# Designing a minibinder for a DUF2116 family zinc-ribbon protein

The target is a DUF2116 family Zn-ribbon domain-containing protein from Sphingobacteriaceae.

Target sequence: MKTDIAPIKIHCEECNEILHGRTDKRFCSDLCRTSFNNRRRQKEAAIDPPFIQEIPKVILKNYRILRKLSAGEKITVKKSMLEKQGFNFKFMTSYYTTLDGDIYHFCFDLGYLPIKSDRILIVNQPSQIEI

Starting binder: ASDALDELLQRIINENDLDLAAAKLATEFFDRAIEENGGDDDADFTEEELRELERRFYEELREYEERRRREEEA

Predicted structure:
Amino acid sequence: MKTDIAPIKIHCEECNEILHGRTDKRFCSDLCRTSFNNRRRQKEAAIDPPFIQEIPKVILKNYRILRKLSAGEKITVKKSMLEKQGFNFKFMTSYYTTLDGDIYHFCFDLGYLPIKSDRILIVNQPSQIEI
Amino acid sequence: ASDALDELLQRIINENDLDLAAAKLATEFFDRAIEENGGDDDADFTEEELRELERRFYEELREYEERRRREEEA
């Protein structure tokens, strides 16, 4: 039939019933509007913010820097060496506090401890990756 | 520090399987040795000087480990 004179029907976005009234109406009732918004808020809350995917990449980069420098042994390096490689001191997976109160920070099983002056001791501790 | 001193430090830490606290002790011991030698990390240590540093460190390590044992027993 002719489409240029046929009325356009709009539907409730929640229950799909035909809507009457204003052409910008989206819901047939407050109940449907509330249900739709609650479901949408639940779906949006499940979407992670971007840093959830990005910070683990930074931690992985840190781990690879430590692995390259240590080659599986405990070593000392200049702090500037880590800085030159782009090491990010803000992000880590865990820490270990020694009996003397020193705190090693770990990216997975590789850790570091700042020493006096500008040196950093790089170590490994397999227990840091036990789930 | 010289390459030889760094090699000695790394050997001590890894051959003795030092734990994280003792590894810090070793690193600070050799930093002190550099300071006592005038603070120049270019300083050359003779083989005899390196052996004496190693002997002194093992004495300090033994005392450290004994102190830790006493604290664990208390």
């Amino acid at each position: 039939m002719k489409t240029d004179i046929a009325p356009i029907k709009i539907h409730c976005e929640e229950c799909n019933e035909i809507l009457h009234g204003r052409t910008d109406k989206r819901f047939c009732s407050d109940l449907c509007r509330t249900s739709f918004n609650n479901r949408r808020r639940q779906k949006e809350a499940a979407i992670d913010p971007p840093f959830i995917q990005e910070i683990p990449k930074v931690i992985l980069k840190n781990y690879r820097i430590l692995r390259k420098l240590s080659a599986g042994e405990k070593i000392t390096v200049k702090k500037s060496m880590l800085e030159k490689q782009g090491f990010n001191f803000k992000f880590m997976t865990s820490y270990y506090t020694t009996l003397d109160g020193d705190i090693y920070h770990f990216c997975f099983d590789l850790g570091y401890l700042p020493i006096k002056s500008d040196r950093i001791l790089i170590v490994n501790q397999p227990s840091q990756i036990e789930i | 520090a010289s390459d030889a001193l760094d090699e000695l430090l790394q050997r001590i830490i890894n051959e003795n399987d030092l734990d994280l606290a003792a590894a810090k002790l070793a690193t600070e011991f050799f930093d002190r040795a550099i300071e006592e030698n005038g603070g120049d990390d270019d300083a050359d240590f003779t083989e005899e000087e390196l052996r004496e540093l190693e002997r002194r460190f093992y004495e300090e390590l033994r005392e450290y480990e004994e102190r830790r044992r006493r604290e664990e027993e208390a």

Every structure and outcome here is a computational prediction, and none has been measured.

## Mutant 1

Binder Leu9 to Lys, in helix 1, is predicted to be neutral. The model cannot place the binder reliably with either side chain, so there are no contacts to compare. The starting design remains the running best.

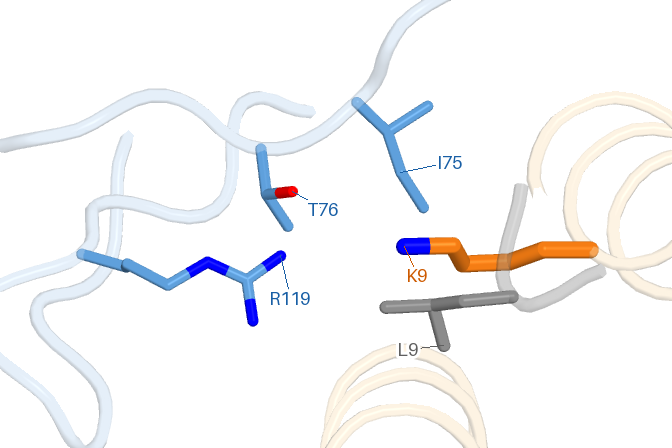
Leu9 to Lys near target Ile75, Thr76 and Arg119, with the old side chain gray, the new one orange and target residues blue. In every panel, a dashed line is a polar contact in that particular model; the text follows the consensus of the predictions, so the two can differ.

## Mutant 2

With Ala21 to Asp, in helix 2, the modelled interaction gets much stronger, and this becomes the running best. The binder now settles into a defined position. Asp21 lies against target Tyr96, Thr98 and Leu99, hydrogen bonding to Tyr96 and the Leu99 backbone. A methyl group can make neither bond, so the carboxylate probably supplies a missing anchor.

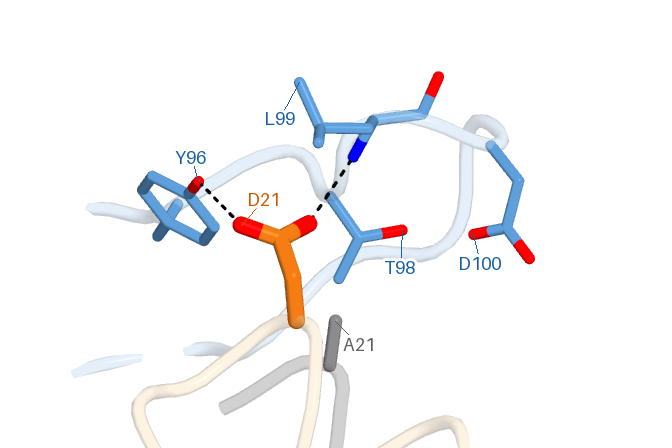
Ala21 to Asp beside target Tyr96, Thr98, Leu99 and Asp100.

## Mutant 3

Ser2 to Met and Gln10 to Asn in helix 1, with Ile34 to Phe in helix 2, are predicted to be beneficial, and all three are carried forward. Met2 reaches target Arg119, where serine had no steady partner. The shorter Asn10 keeps glutamine's contact with target Ile75 and its hydrogen bonds to the Thr76 side chain and backbone. Phe34 gives up a marginal contact with Arg119, and binder Asp6 loses a hydrogen bond to Thr76. No single mutation can take the credit.

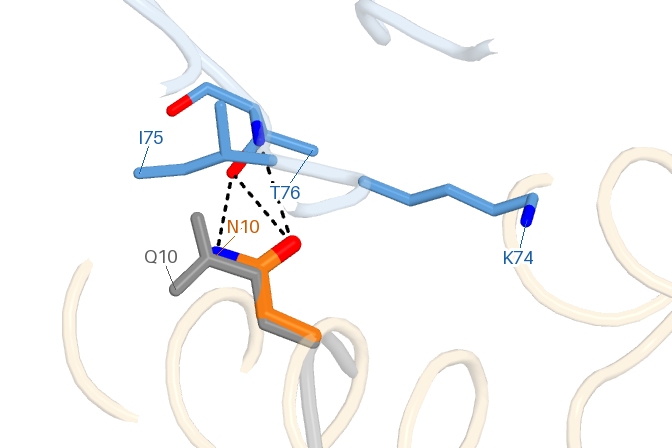
Gln10 to Asn beside target Lys74, Ile75 and Thr76.

## Mutant 4

Combining Leu9 to Phe with Arg68 to Ile, in helix 3, gives what is expected to be a weaker binder, so the running best stands. Position 9 only grazes the target either way, while Ile68 nearly loses the contact that the longer arginine made with target Leu99. Helix 1 also loosens: Met2 and the Asp6 salt bridge let go of target Arg119, and Asn10 stops packing against Ile75.

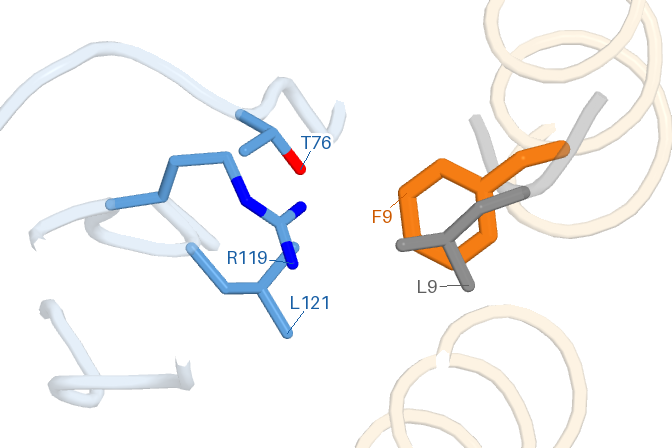
Leu9 to Phe near target Thr76, Arg119 and Leu121.

## Mutant 5

Asn14 to Arg, in helix 1, is predicted to be strongly deleterious and is dropped. Asparagine rests against target Lys74 and hydrogen bonds to its backbone, whereas arginine merely brushes Glu73. The short amide seems to match the distance to that backbone, and a nearby acid is no substitute.

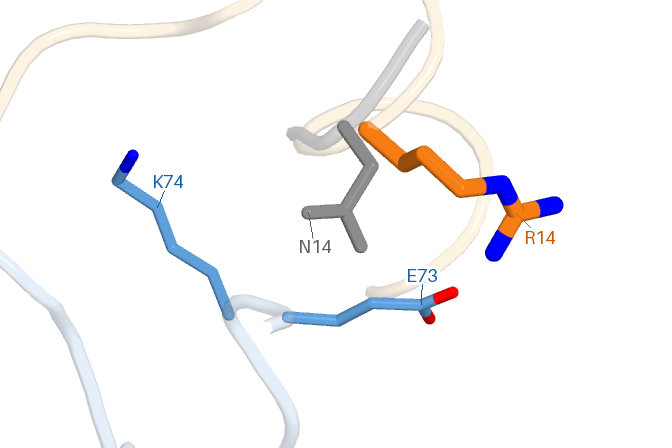
Asn14 to Arg beside target Glu73 and Lys74.

## Mutant 6

Asn10 to His together with Leu20 to Ser, in helix 2, makes the modelled interaction much weaker, and neither is kept. His10 still meets target Ile75 but loses both hydrogen bonds to Thr76. Leu20 nestles among target Tyr96, Tyr104, Phe106, Val123 and Gln125, a largely hydrophobic patch of which the small, polar serine retains only Tyr104. Either loss could be costly.

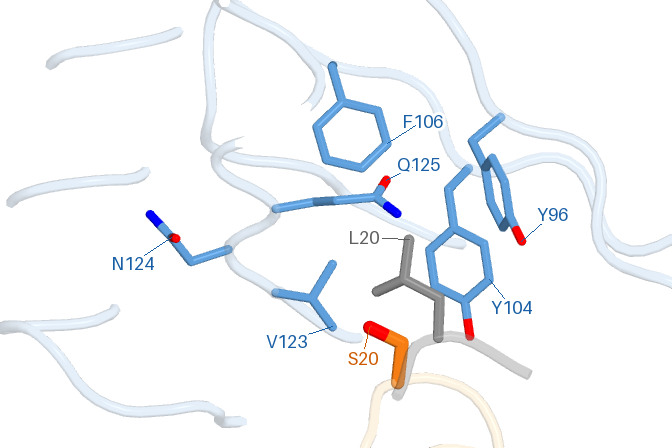
Leu20 to Ser among target Tyr96, Tyr104, Phe106, Val123 and Gln125.

## Mutant 7

The mutant carrying Met2 to Trp, Asp6 to Glu and Leu20 to Ile is expected to be a far weaker binder and is set aside. The helix 1 changes look mild: Trp2 still lies against target Arg119, and Glu6 keeps that salt bridge while adding a hydrogen bond to Thr76. Ile20, however, no longer reaches target Phe106, and binder Ile13, Asn14 and Asp21 each lose a packing contact. Isoleucine's branching near the backbone may fit poorly, though this mutant does not isolate it.

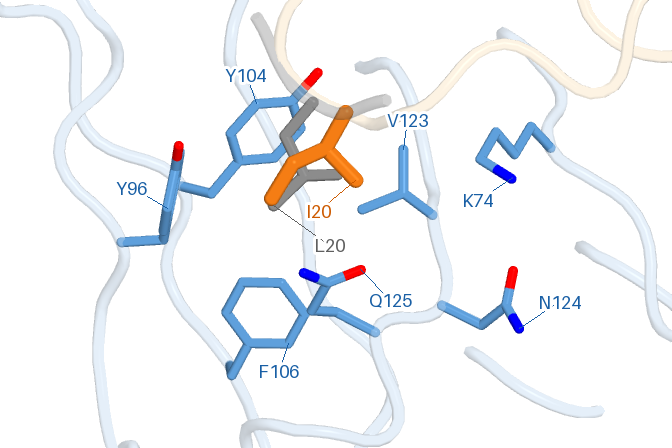
Leu20 to Ile among target Tyr96, Tyr104, Phe106, Val123 and Gln125.

## Mutant 8

Asp6 to Trp, Ile13 to Arg and, in the loop after helix 1, Asp17 to Phe are together predicted to be highly deleterious. Trp6 trades the salt bridge with target Arg119 for contacts with Lys74 and Ile75. Arg13 leaves target Lys74 and Leu121, where isoleucine sat, for Ile75, and Phe17 finds no steady partner. Binder Asn10 also loses its bonds to Thr76, suggesting that helix 1 has shifted. The running best is unchanged.

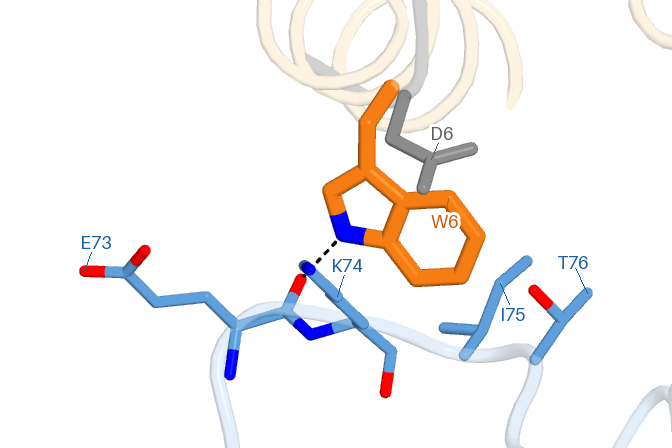
Asp6 to Trp near target Glu73, Lys74, Ile75 and Thr76, with the old binder laid onto the new pose.

## Mutant 9

The modelled interaction is about the same after Ile13 to Leu, Thr27 to Ala in helix 2 and Ala43 to Leu in the next loop, so none is adopted. Leu13 preserves the contacts with target Lys74 and Leu121, Ala27 still meets Ile115, and position 43 stays off the interface. Binder Asn10 loses one hydrogen bond and Asp31 its salt bridge to target Arg119, perhaps offset by new packing from Asn14 and Asp31.

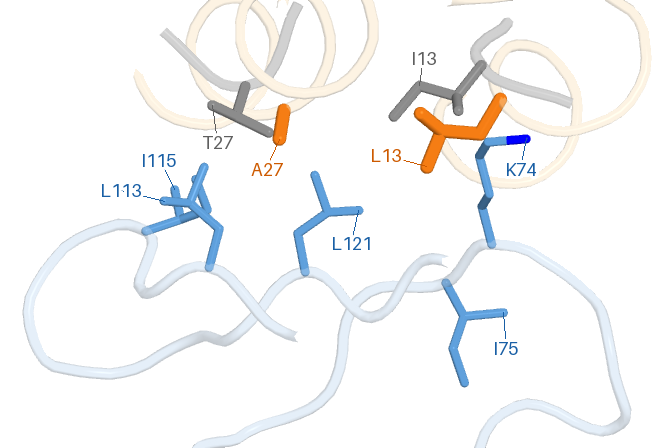
Ile13 to Leu and Thr27 to Ala near target Lys74, Ile115 and Leu121.

## Mutant 10

Leu18 to Glu, in the first loop, joins Asp21 to Gln and Arg68 to Ile in a mutant expected to be a much weaker binder. It is discarded. The model no longer finds a dependable binding position. Leu18 only skimmed target Lys74 and Arg68 leaned on Leu99, so the likeliest cause is removing Asp21, whose arrival first settled the complex.

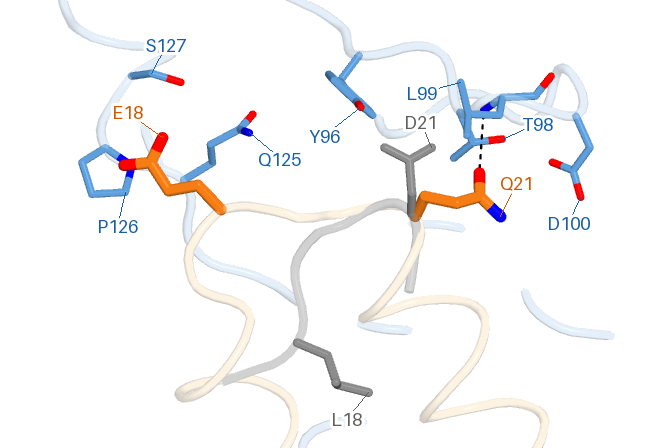
Asp21 to Gln and Leu18 to Glu near target Tyr96, Thr98, Leu99 and Gln125.

## Mutant 11

Met2 to Tyr with Ile13 to Leu is predicted to be deleterious, leaving the running best in place. Tyr2 hydrogen bonds to target Arg119 where methionine packed against it, and Leu13 again keeps isoleucine's partners. Since Leu13 was tolerated in mutant 9, suspicion falls on the tyrosine, although the accompanying mutations differ.

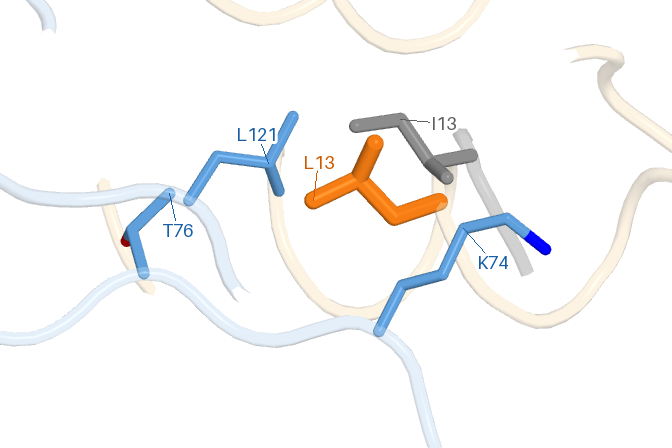
Ile13 to Leu beside target Lys74, Thr76 and Leu121.

## Mutant 12

Lys24 to Arg in helix 2 and Arg51 to Ala in helix 3 make the modelled interaction stronger, giving a new running best. Arg24 keeps lysine's salt bridges to target Asp100 and Asp102 and its contacts with Thr98 and Leu113. It adds packing against Asp100 and a hydrogen bond from its own backbone to Tyr104. Binder Glu28 is no longer close to the two aspartates, and Asp6, Thr27 and Asp31 gain contacts. Position 51 is off the interface, so the broad guanidinium group is the more plausible, though unproven, source of the gain.

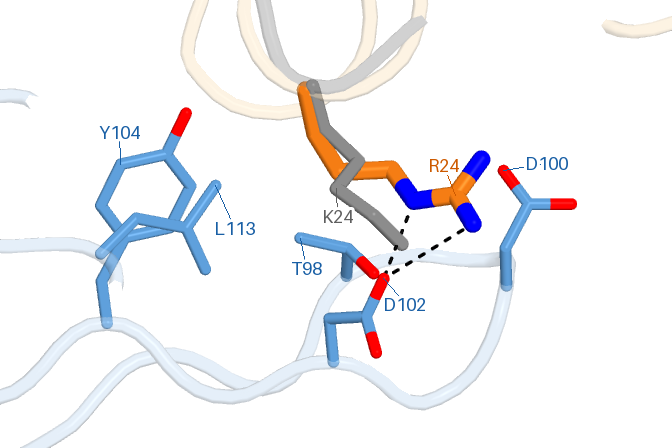
Lys24 to Arg among target Thr98, Asp100, Asp102, Tyr104 and Leu113.

## Mutant 13

On its own, Leu20 to Phe is predicted to be strongly deleterious, and leucine stays. The ring keeps all of leucine's partners and adds target Lys74 and Thr98. Yet binder Asp6 stops packing against Thr76 and Arg119, and Ile13 parts from Leu121. The extra bulk probably nudges helix 1 out of place, so touching more residues need not mean a better fit.

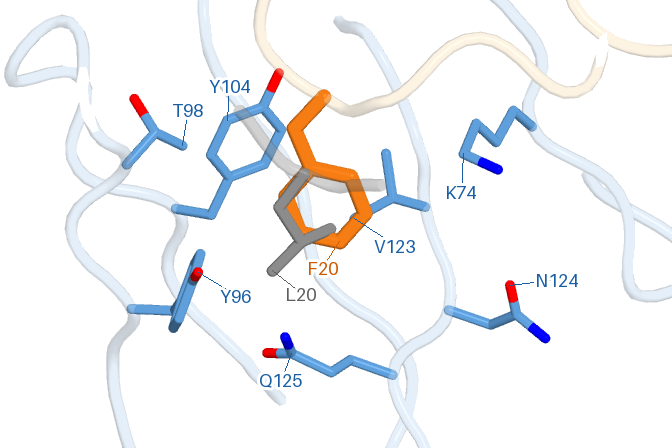
Leu20 to Phe among target Lys74, Tyr96, Thr98, Tyr104 and Val123.

## Mutant 14

Pairing Leu18 to Phe with Arg32 to Ser, in helix 2, is expected to give a far weaker binder, and the pair is not retained. Their own contacts do not explain this: position 18 still only skims target Lys74, and position 32 has no steady partner. The effect may be indirect, since binder Asp6 and Asn10 lose contacts with target Thr76, and Asp21, despite new hydrogen bonds, approaches the like charge of Asp100.

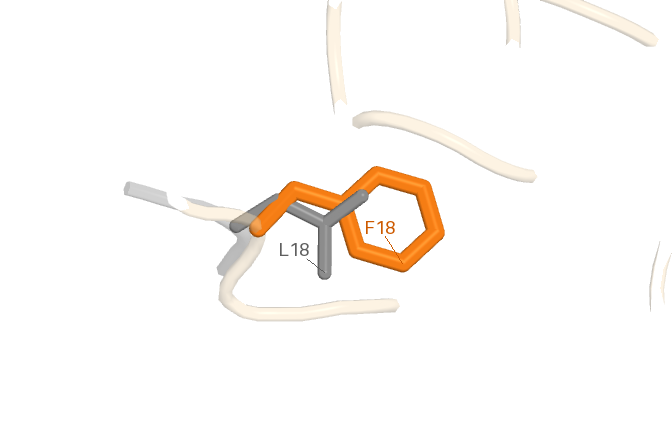
Leu18 to Phe, with no target residue close enough to be drawn.

## Mutant 15

The modelled interaction becomes far weaker with Asn14 to Leu and Asp21 to Tyr, so the running best holds. The binder's placement turns uncertain. Leucine's side chain cannot hydrogen bond to the target Lys74 backbone, and tyrosine is probably too large to reproduce aspartate's bonds to Tyr96 and Leu99. Their shares cannot be separated.

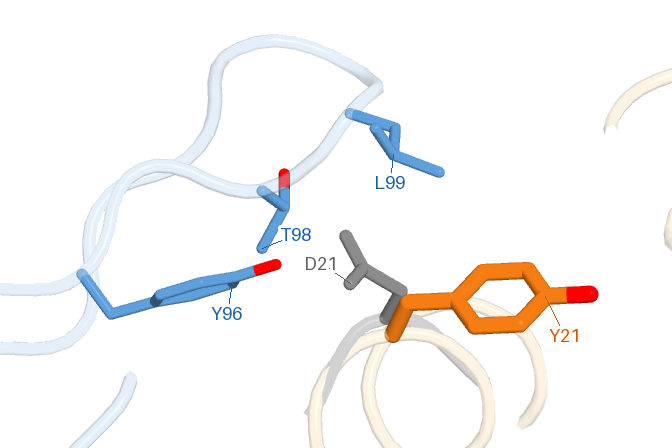
Asp21 to Tyr near target Tyr96, Thr98 and Leu99, with the mutant laid onto the earlier design's pose.

## Mutant 16

Asn14 to Tyr is predicted to be highly deleterious and goes no further. Tyrosine loses asparagine's hold on target Lys74 and makes no steady contact in return, while binder Asp6, Arg24 and Thr27 each shed a packing contact. As with arginine, a larger polar side chain seems unable to replace the compact amide.

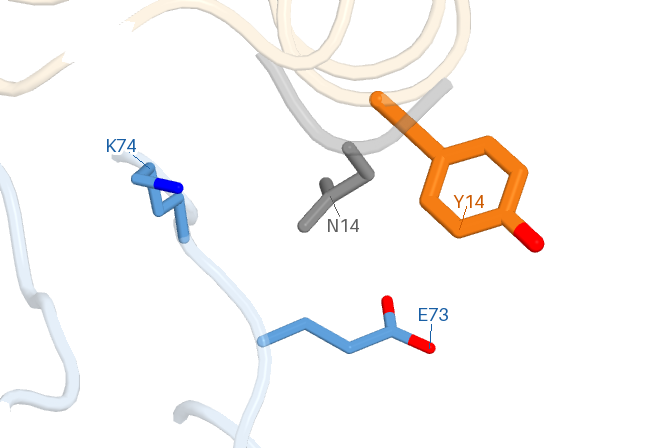
Asn14 to Tyr beside target Glu73 and Lys74.

## Mutant 17

With Asp6 to Glu and Asn10 to Phe, the design is expected to be a much weaker binder, and both are rejected. Glu6 keeps the salt bridge to target Arg119 and hydrogen bonds to Thr76. Phe10 lies against Glu73 and Ile75 but cannot make asparagine's bonds to Thr76. Binder Ile13 and Asn14 lose interactions too, consistent with a ring unsettling helix 1, though Glu6 may contribute.

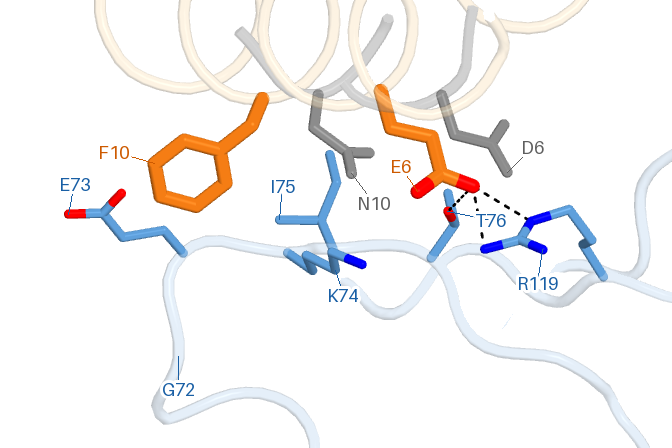
Asn10 to Phe and Asp6 to Glu near target Glu73, Ile75, Thr76 and Arg119.

## What the predictions favor

Mutant 12 is the overall best, with a confidently modelled interface and far stronger predicted binding than the start. It carries Ser2 to Met, Gln10 to Asn, Ala21 to Asp, Lys24 to Arg, Ile34 to Phe and Arg51 to Ala.

Final binder: AMDALDELLNRIINENDLDLDAARLATEFFDRAFEENGGDDDADFTEEELAELERRFYEELREYEERRRREEEA

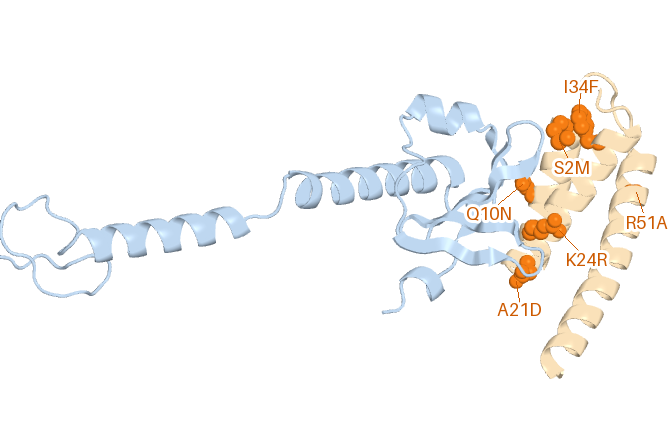
The final complex, with the target pale blue, the binder pale orange and side chains that differ from the start as orange spheres.

On binder helix 2, the predictions favor leucine at 20 for the target's Tyr96, Tyr104 and Phe106 patch, aspartate at 21 for Tyr96 and the Leu99 backbone, and arginine at 24 for Asp100 and Asp102. Binder Asp31 and Glu35 pair with target Arg119 and Lys116, while Tyr64 and Arg68 in helix 3 meet Asp100 and Leu99, though none of these four is tested alone.

On helix 1, they favor amides at 10 and 14 to bond with target Thr76 and the Lys74 backbone, an aliphatic residue at 13 against Leu121, and methionine at 2 and aspartate at 6 facing Arg119. They disfavor rings at 10, 14 and 20, arginine at 14, and replacing Asp21, with the clearest evidence coming from single mutations at 14 and 20.